# Designing a minibinder for a DUF2203 family protein

Target, a DUF2203 family protein from Poribacteria bacterium: MEEKRYFTVEDANACLPKIKPDIFALQEIREDLEKLHGELKPFIESIPSNGGHKKTLSLMHAGDEFRKIVKRIESHGCHLKGLDPPLLDFPHIRDGKEVYLCWRFGEDEIRFWHEIDSGFSGRKPL

Starting minibinder: GLSKEERKEMYKIVDKFFFKMLDLAKQIEKNKDSKKYDELIKKYLKTFVQIPPKYLDRLLFVMLKYEKQ

Predicted complex (target, then binder):
């Protein structure tokens, strides 16, 4: 048996405060990687042969931390669909059909839904 | 959604850099006490800086899906 969870609008809204700290942590990791990429690119050829060790390990660690945070977010039963901006889809039943409740970073509550294959661009008001 | 052209470009970028970096990370872990270590470390960083910045968050997202197999 699958452990698939279907949310009411109220259930999804109750989860948002628990998930938002992890969304902020993901945004921080993304920003750190963008900064590191910009810092390294102009100097990559001048890095000493043994000088890239700390930065490489930091990159590998950031990947591991990112995966742990995403796994924690999705353990609530929702799906993280993007990072720019962060988007969450919550499985939901509407008129006997499976759909997604849709949340975009910056929205204070769930106000939209979309069909499984239409995504954010196809979202409709509740 | 992404256009078909945008998806095709994204898949090429994801495959090229993701699998190369994954392979290098495995080699780094296996060669911690090896003379190859410094070479592998620098190769990993060079690969990272070649990623177009607009695909960095997508690279992270693909890493999640790969780990779930």
């Amino acid at each position: 048996m699958e452990e698939k969870r279907y949310f009411t609008v109220e259930d999804a809204n109750a989860c948002l405060p628990k998930i938002k700290p992890d969304i902020f942590a993901l945004q921080e990791i993304r920003e750190d990687l963008e900064k590191l990429h910009g810092e390294l690119k102009p100097f990559i050829e001048s890095i000493p042969s043994n000088g890239g060790h700390k930065k490489t390990l930091s990159l590998m660690h950031a990947g591991d931390e990112f995966r742990k945070i995403v796994k924690r977010i999705e353990s609530h039963g929702c799906h993280l669909k993007g990072l720019d901006p962060p988007l969450l889809d919550f499985p939901h039943i509407r008129d006997g059909k499976e759909v997604y409740l849709c949340w975009r970073f910056g929205e204070d509550e769930i106000r939209f839904w979309h069909e499984i294959d239409s995504g954010f661009s196809g979202r409709k008001p509740l | 959604g992404l256009s078909k052209e945008e998806r095709k470009e994204m898949y090429k970028i994801v495959d090229k850099f993701f699998f190369k970096m994954l392979d290098l990370a495995k080699q780094i872990e296996k060669n911690k006490d090896s003379k190859k270590y410094d070479e592998l470390i620098k190769k990993y960083l060079k690969t990272f800086v070649q990623i177009p910045p607009k695909y960095l968050d997508r690279l992270l997202f693909v890493m999640l899906k790969y780990e779930k197999q």

All structures and outcomes described here are model predictions rather than experimental findings.

## Around target His37

Step 1. What does p.Pro53Ser do at the start of binder helix 3?

Prediction: It is beneficial and becomes the current lead. Proline rests against target His37, whereas serine only grazes it. The contacts do not explain the gain, though serine may allow the backbone more freedom.

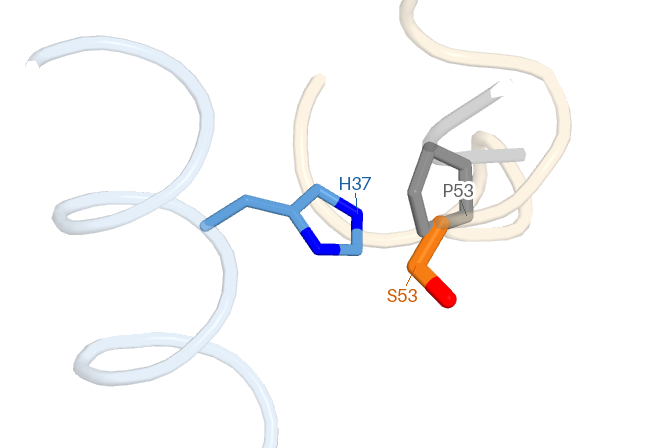
The binder's p.Pro53Ser beside target His37, with the old side chain gray, the new one orange and target residues blue. The close-ups each come from a single predicted structure, whose polar contacts are dashed; a bond that most other predictions lack is treated as absent in the text.

Step 2. How does p.Phe48Met fare in binder helix 2?

Prediction: It is strongly deleterious and is discarded. Phenylalanine nestles among target Leu33, Leu36, His37, Leu40 and Leu59; with methionine, the binder cannot be placed reliably. This largely hydrophobic patch may need a broad, rigid ring.

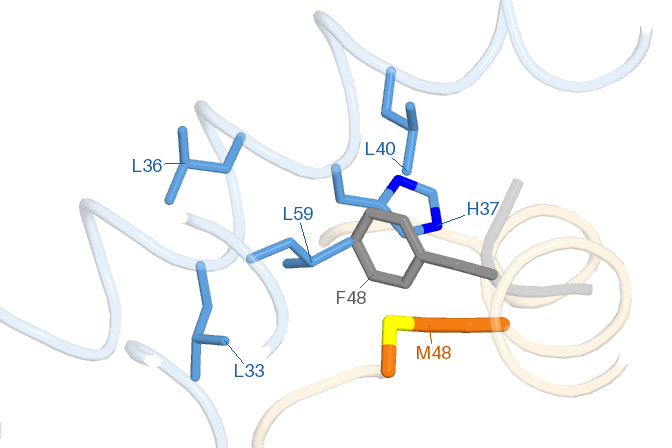
Substitution p.Phe48Met with target Leu33, Leu36, His37, Leu40 and Leu59.

## Along binder helices 2 and 3

Step 3. What follows from p.Leu64Ala in helix 3?

Prediction: The variant outperforms the current lead in silico and replaces it. Alanine reaches target Phe66 and Val70, just as leucine does, while binder Ile41 and Phe48 gain backbone hydrogen bonds to the target. A smaller side chain may let the binder settle more comfortably.

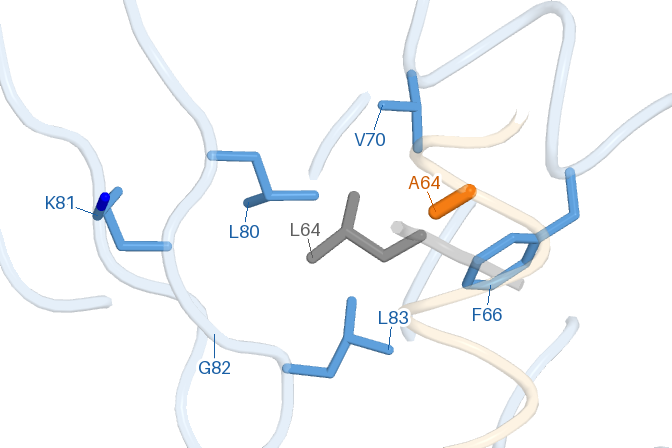
Substitution p.Leu64Ala with target Phe66, Val70 and Leu80 to Leu83.

Step 4. What is the effect of p.Lys42Ile in helix 2?

Prediction: The effect is neutral, so lysine stays. It only brushes target Ile47, while isoleucine lies against Ile47, Pro48, Gly52 and His53. The loss of a salt bridge between binder Lys46 and target Glu45 may offset that packing.

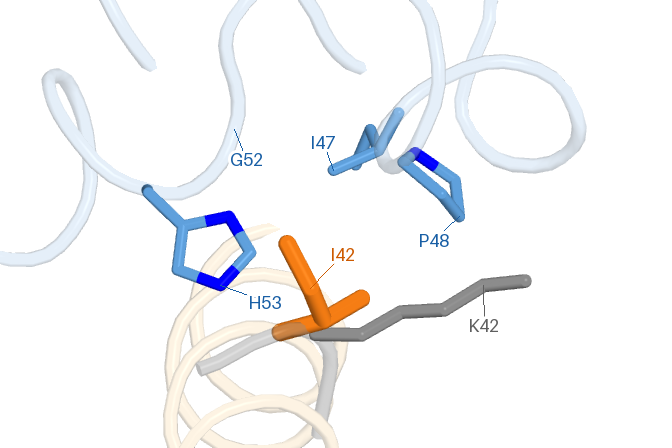
Substitution p.Lys42Ile with target Ile47, Pro48, Gly52 and His53.

Step 5. How do p.Leu45His in helix 2 and p.Ser53Glu and p.Met63Ser in helix 3 fare together?

Prediction: They underperform in silico and are dropped. Binder His45 keeps leucine's contacts with target Leu40 and Ile47 and adds a hydrogen bond to the Phe43 backbone. Binder Glu53 skims target His37, and binder residue 63 trades target Gly63 and Phe66 for Arg67. Polar groups may suit these hydrophobic contacts poorly, but no single substitution can be blamed.

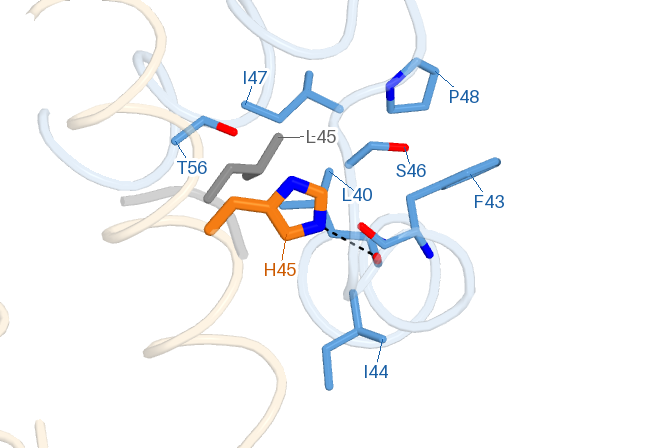
Substitution p.Leu45His with target Leu40, Phe43, Ile44, Ile47 and nearby residues.

Step 6. What happens with p.Val49Glu in helix 2?

Prediction: It is neutral and is not kept. Glutamate retains valine's contacts with target Leu40 and Ile44, adding Lys41 and a backbone hydrogen bond to His37. The site apparently tolerates a charge without rewarding it.

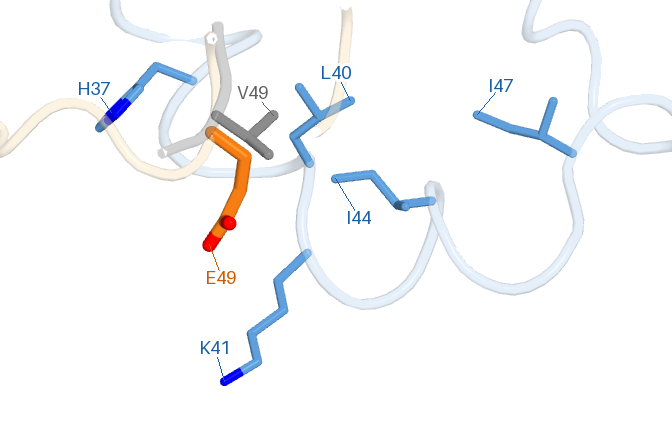
Substitution p.Val49Glu with target His37, Leu40, Lys41, Ile44 and Ile47.

## Helix 2, the loops and the chain ends

Step 7. What comes of combining p.Ile41Leu in helix 2 with the loop substitutions p.Ile51Val and p.Lys68Asn?

Prediction: The combination is beneficial, and all three enter the current lead. Like their predecessors, binder Leu41 sits against target His53 and Thr56, and binder Val51 forms backbone hydrogen bonds with target His37 and Lys41. Asparagine at binder position 68 removes a positive charge near target Arg67. Less repulsion could help, but these substitutions are not tested separately.

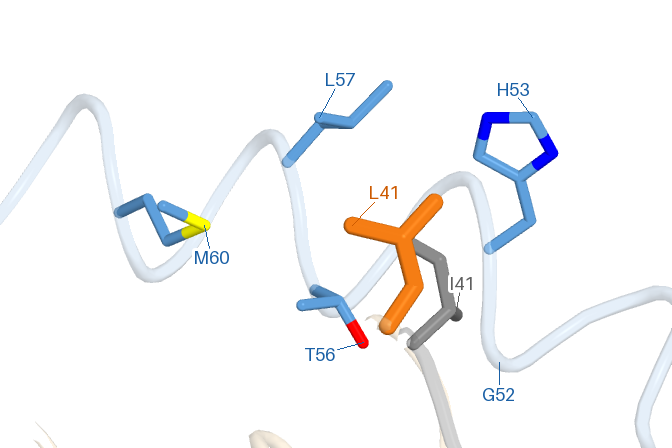
Substitution p.Ile41Leu with target Gly52, His53, Thr56, Leu57 and Met60.

Step 8. How does p.Val49Ala in helix 2 compare?

Prediction: It comes out level, and valine remains. Alanine still meets target Leu40 and Ile44, but loses Lys41, Ile47 and the backbone hydrogen bonds to His37 and Lys41. Those interactions appear dispensable at this position.

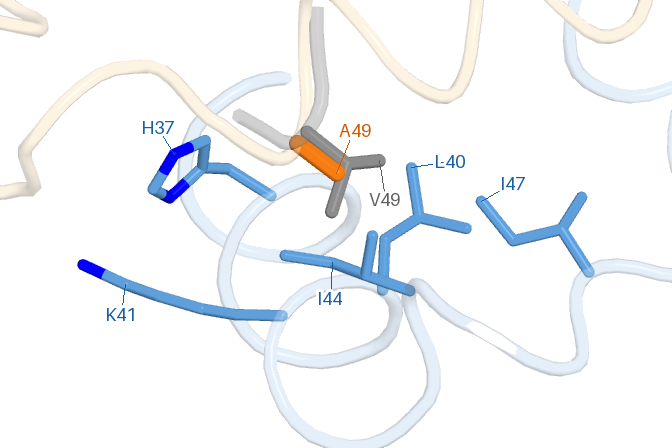
Substitution p.Val49Ala with target His37, Leu40, Lys41, Ile44 and Ile47.

Step 9. What does p.Gly1Ser do at the binder's N-terminus?

Prediction: The substitution is neutral and is set aside. Neither residue makes lasting contact with the target, which probably explains the indifference.

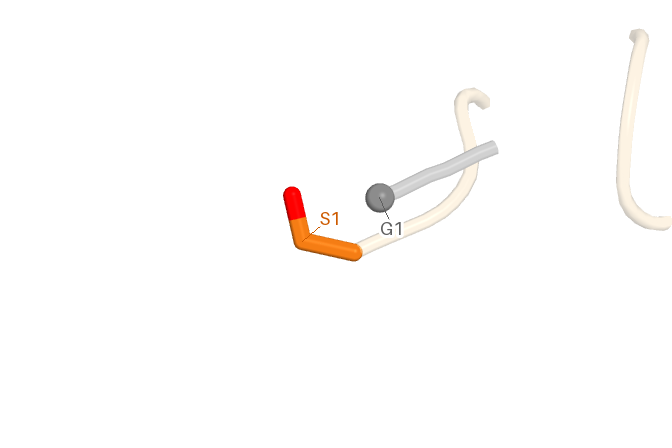
Substitution p.Gly1Ser, with no target residue near enough to draw.

Step 10. What about p.Glu67Thr in the binder's C-terminal loop?

Prediction: Performance is essentially unchanged, so glutamate stays. It only grazes target Arg67 and Lys71, and threonine only Arg67. With so little contact, the negative charge seems to contribute little.

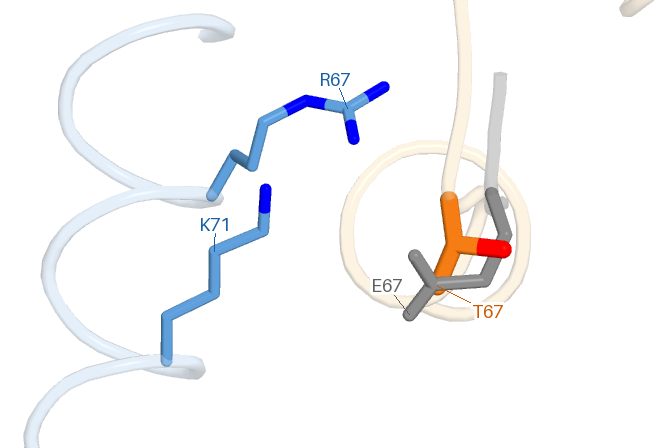
Substitution p.Glu67Thr with target Arg67 and Lys71.

## The face of binder helix 2

Step 11. What is the outcome of p.Lys42Tyr?

Prediction: This is a neutral substitution, and it is not adopted. Lysine makes glancing contact with target Ile47, Ser49 and Thr56, while tyrosine rests on Ile47, Pro48 and Ser49. As with isoleucine, closer packing on this target loop brings no advantage.

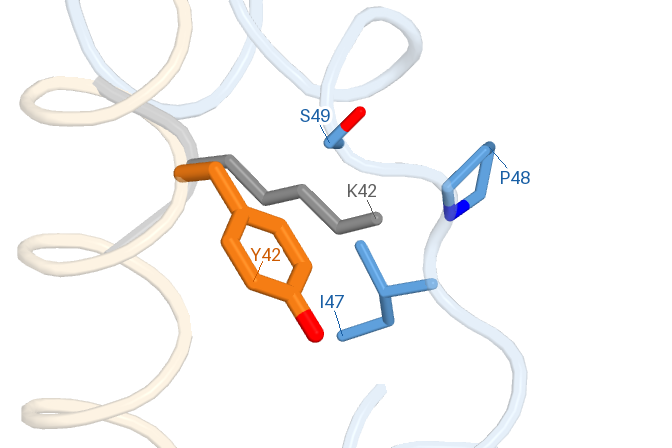
Substitution p.Lys42Tyr with target Ile47, Pro48 and Ser49.

Step 12. How does p.Leu45Ile perform?

Prediction: It roughly matches the current lead, which keeps leucine. Both touch target Leu40, but isoleucine exchanges Gly52 for Ile47, Thr56 and Leu59. Either aliphatic shape seems to suit these largely nonpolar surroundings.

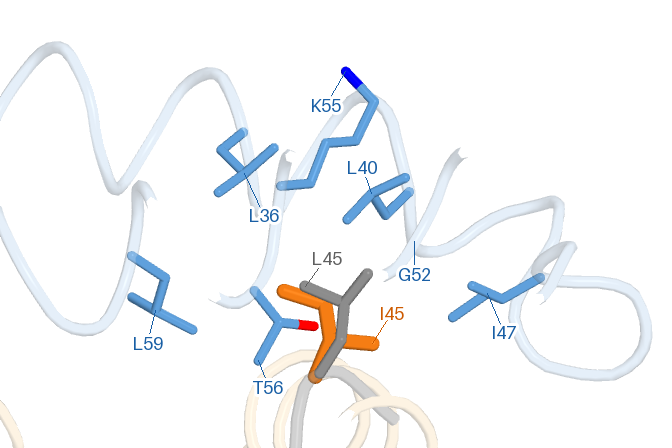
Substitution p.Leu45Ile with target Leu40, Ile47, Gly52, Thr56, Leu59 and nearby residues.

Step 13. What results from p.Phe48Ser?

Prediction: The variant underperforms by a wide margin in silico and is rejected. Serine loses the ring's contacts with target Leu33 and Leu36 and scarcely reaches His37 and Leu59. Binder Tyr44 also loses target Leu59. Since both a small polar residue and flexible methionine do badly, shape probably matters here along with hydrophobicity.

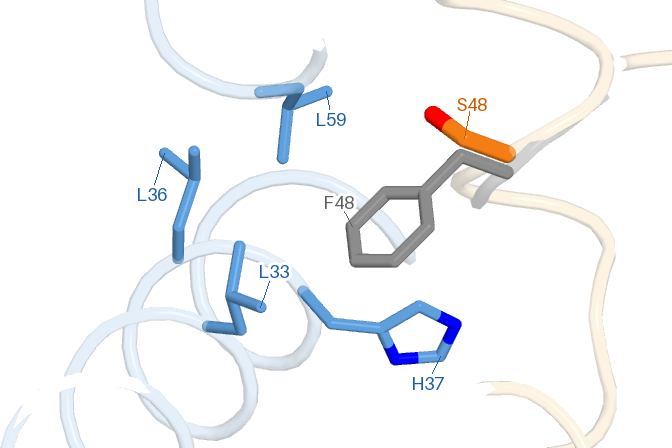
Substitution p.Phe48Ser with target Leu33, Leu36, His37 and Leu59.

Step 14. What do p.Leu41Phe and p.Tyr44Phe do alongside p.Asp57Asn in helix 3?

Prediction: Together they are strongly deleterious, and none is retained. Binder Phe41 adds contact with target Leu57, and binder Phe44 keeps tyrosine's contacts with target Thr56, Leu59 and Met60. At binder position 57, asparagine gives up aspartate's salt bridge with target Arg30, although it hydrogen bonds to Glu34 and is no longer repelled by Glu34 and Asp84. The lost bridge, added bulk or missing hydroxyl could each be responsible.

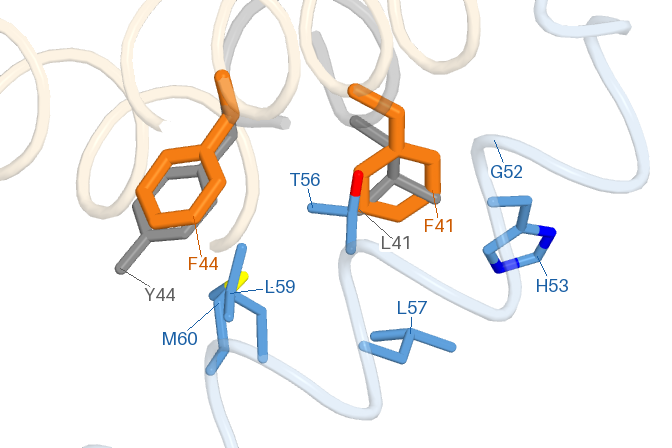
Substitutions p.Leu41Phe and p.Tyr44Phe with target Gly52, His53, Thr56, Leu57, Leu59 and Met60.

Step 15. Where does p.Lys42His leave the design?

Prediction: It is neutral, and lysine is kept. Histidine leans on target Ile47, which lysine only brushes. With isoleucine and tyrosine also making no difference, this position looks permissive.

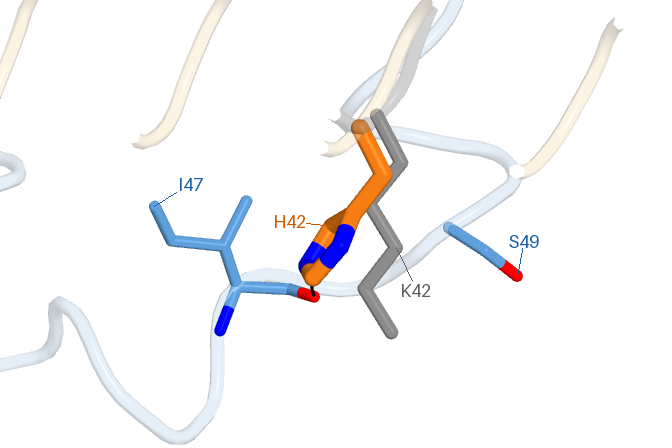
Substitution p.Lys42His with target Ile47 and Ser49.

## Beside target Phe66 and Val70

Step 16. What is the effect of p.Ala64Val in binder helix 3?

Prediction: It is deleterious, so alanine stays. Both residues contact target Phe66 and Val70, but with valine, binder Leu60 loses target Phe66 and binder Tyr66 loses its backbone hydrogen bond to target Arg67. Alanine outperforms both leucine and valine, suggesting that space is tight.

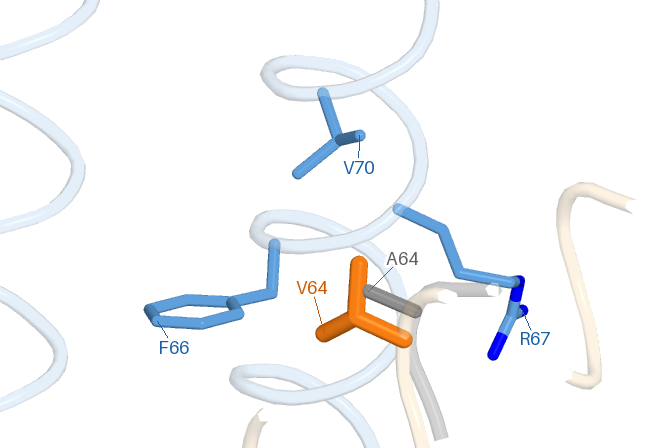
Substitution p.Ala64Val with target Phe66, Arg67 and Val70.

## What this target wants from a binder

The best design comes from step 7 and carries p.Ile41Leu, p.Ile51Val, p.Pro53Ser, p.Leu64Ala and p.Lys68Asn. It far outperforms the starting design in silico, and its interface is modelled with confidence.

Final sequence: GLSKEERKEMYKIVDKFFFKMLDLAKQIEKNKDSKKYDELLKKYLKTFVQVPSKYLDRLLFVMAKYENQ

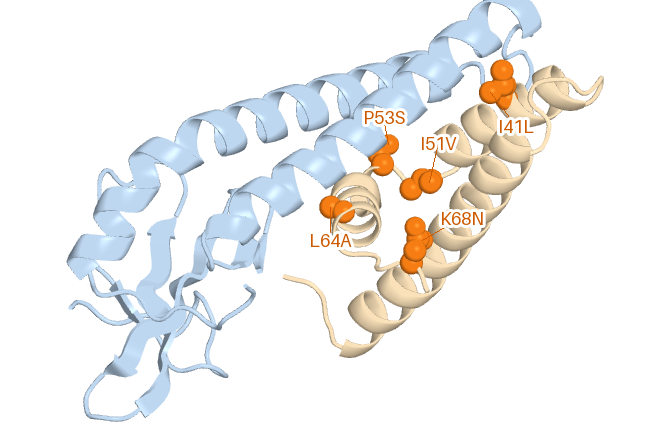
The final complex, with the target pale blue, the binder pale orange and side chains that differ from the start as orange spheres.

The predictions favor phenylalanine at binder position 48, against target Leu33, Leu36, His37 and Leu59, and a small alanine at 64, against target Phe66 and Val70. They prefer serine to proline at binder position 53 and accept leucine or isoleucine at 45. Binder positions 1, 42, 49 and 67 tolerate every replacement tried.

Evidence from combined substitutions is less specific, but supports keeping binder Leu41 and Tyr44 around target Thr56, Asp57 paired with target Arg30, and uncharged Asn68 near target Arg67. Binder Leu60 and Phe61 add hydrophobic contacts and Lys65 forms a salt bridge with target Glu74, though none of these is varied.

The predictions argue against losing the ring at binder position 48, enlarging residue 64, or repeating the combinations of steps 5 and 14. Extra contact alone is no sign of a better design.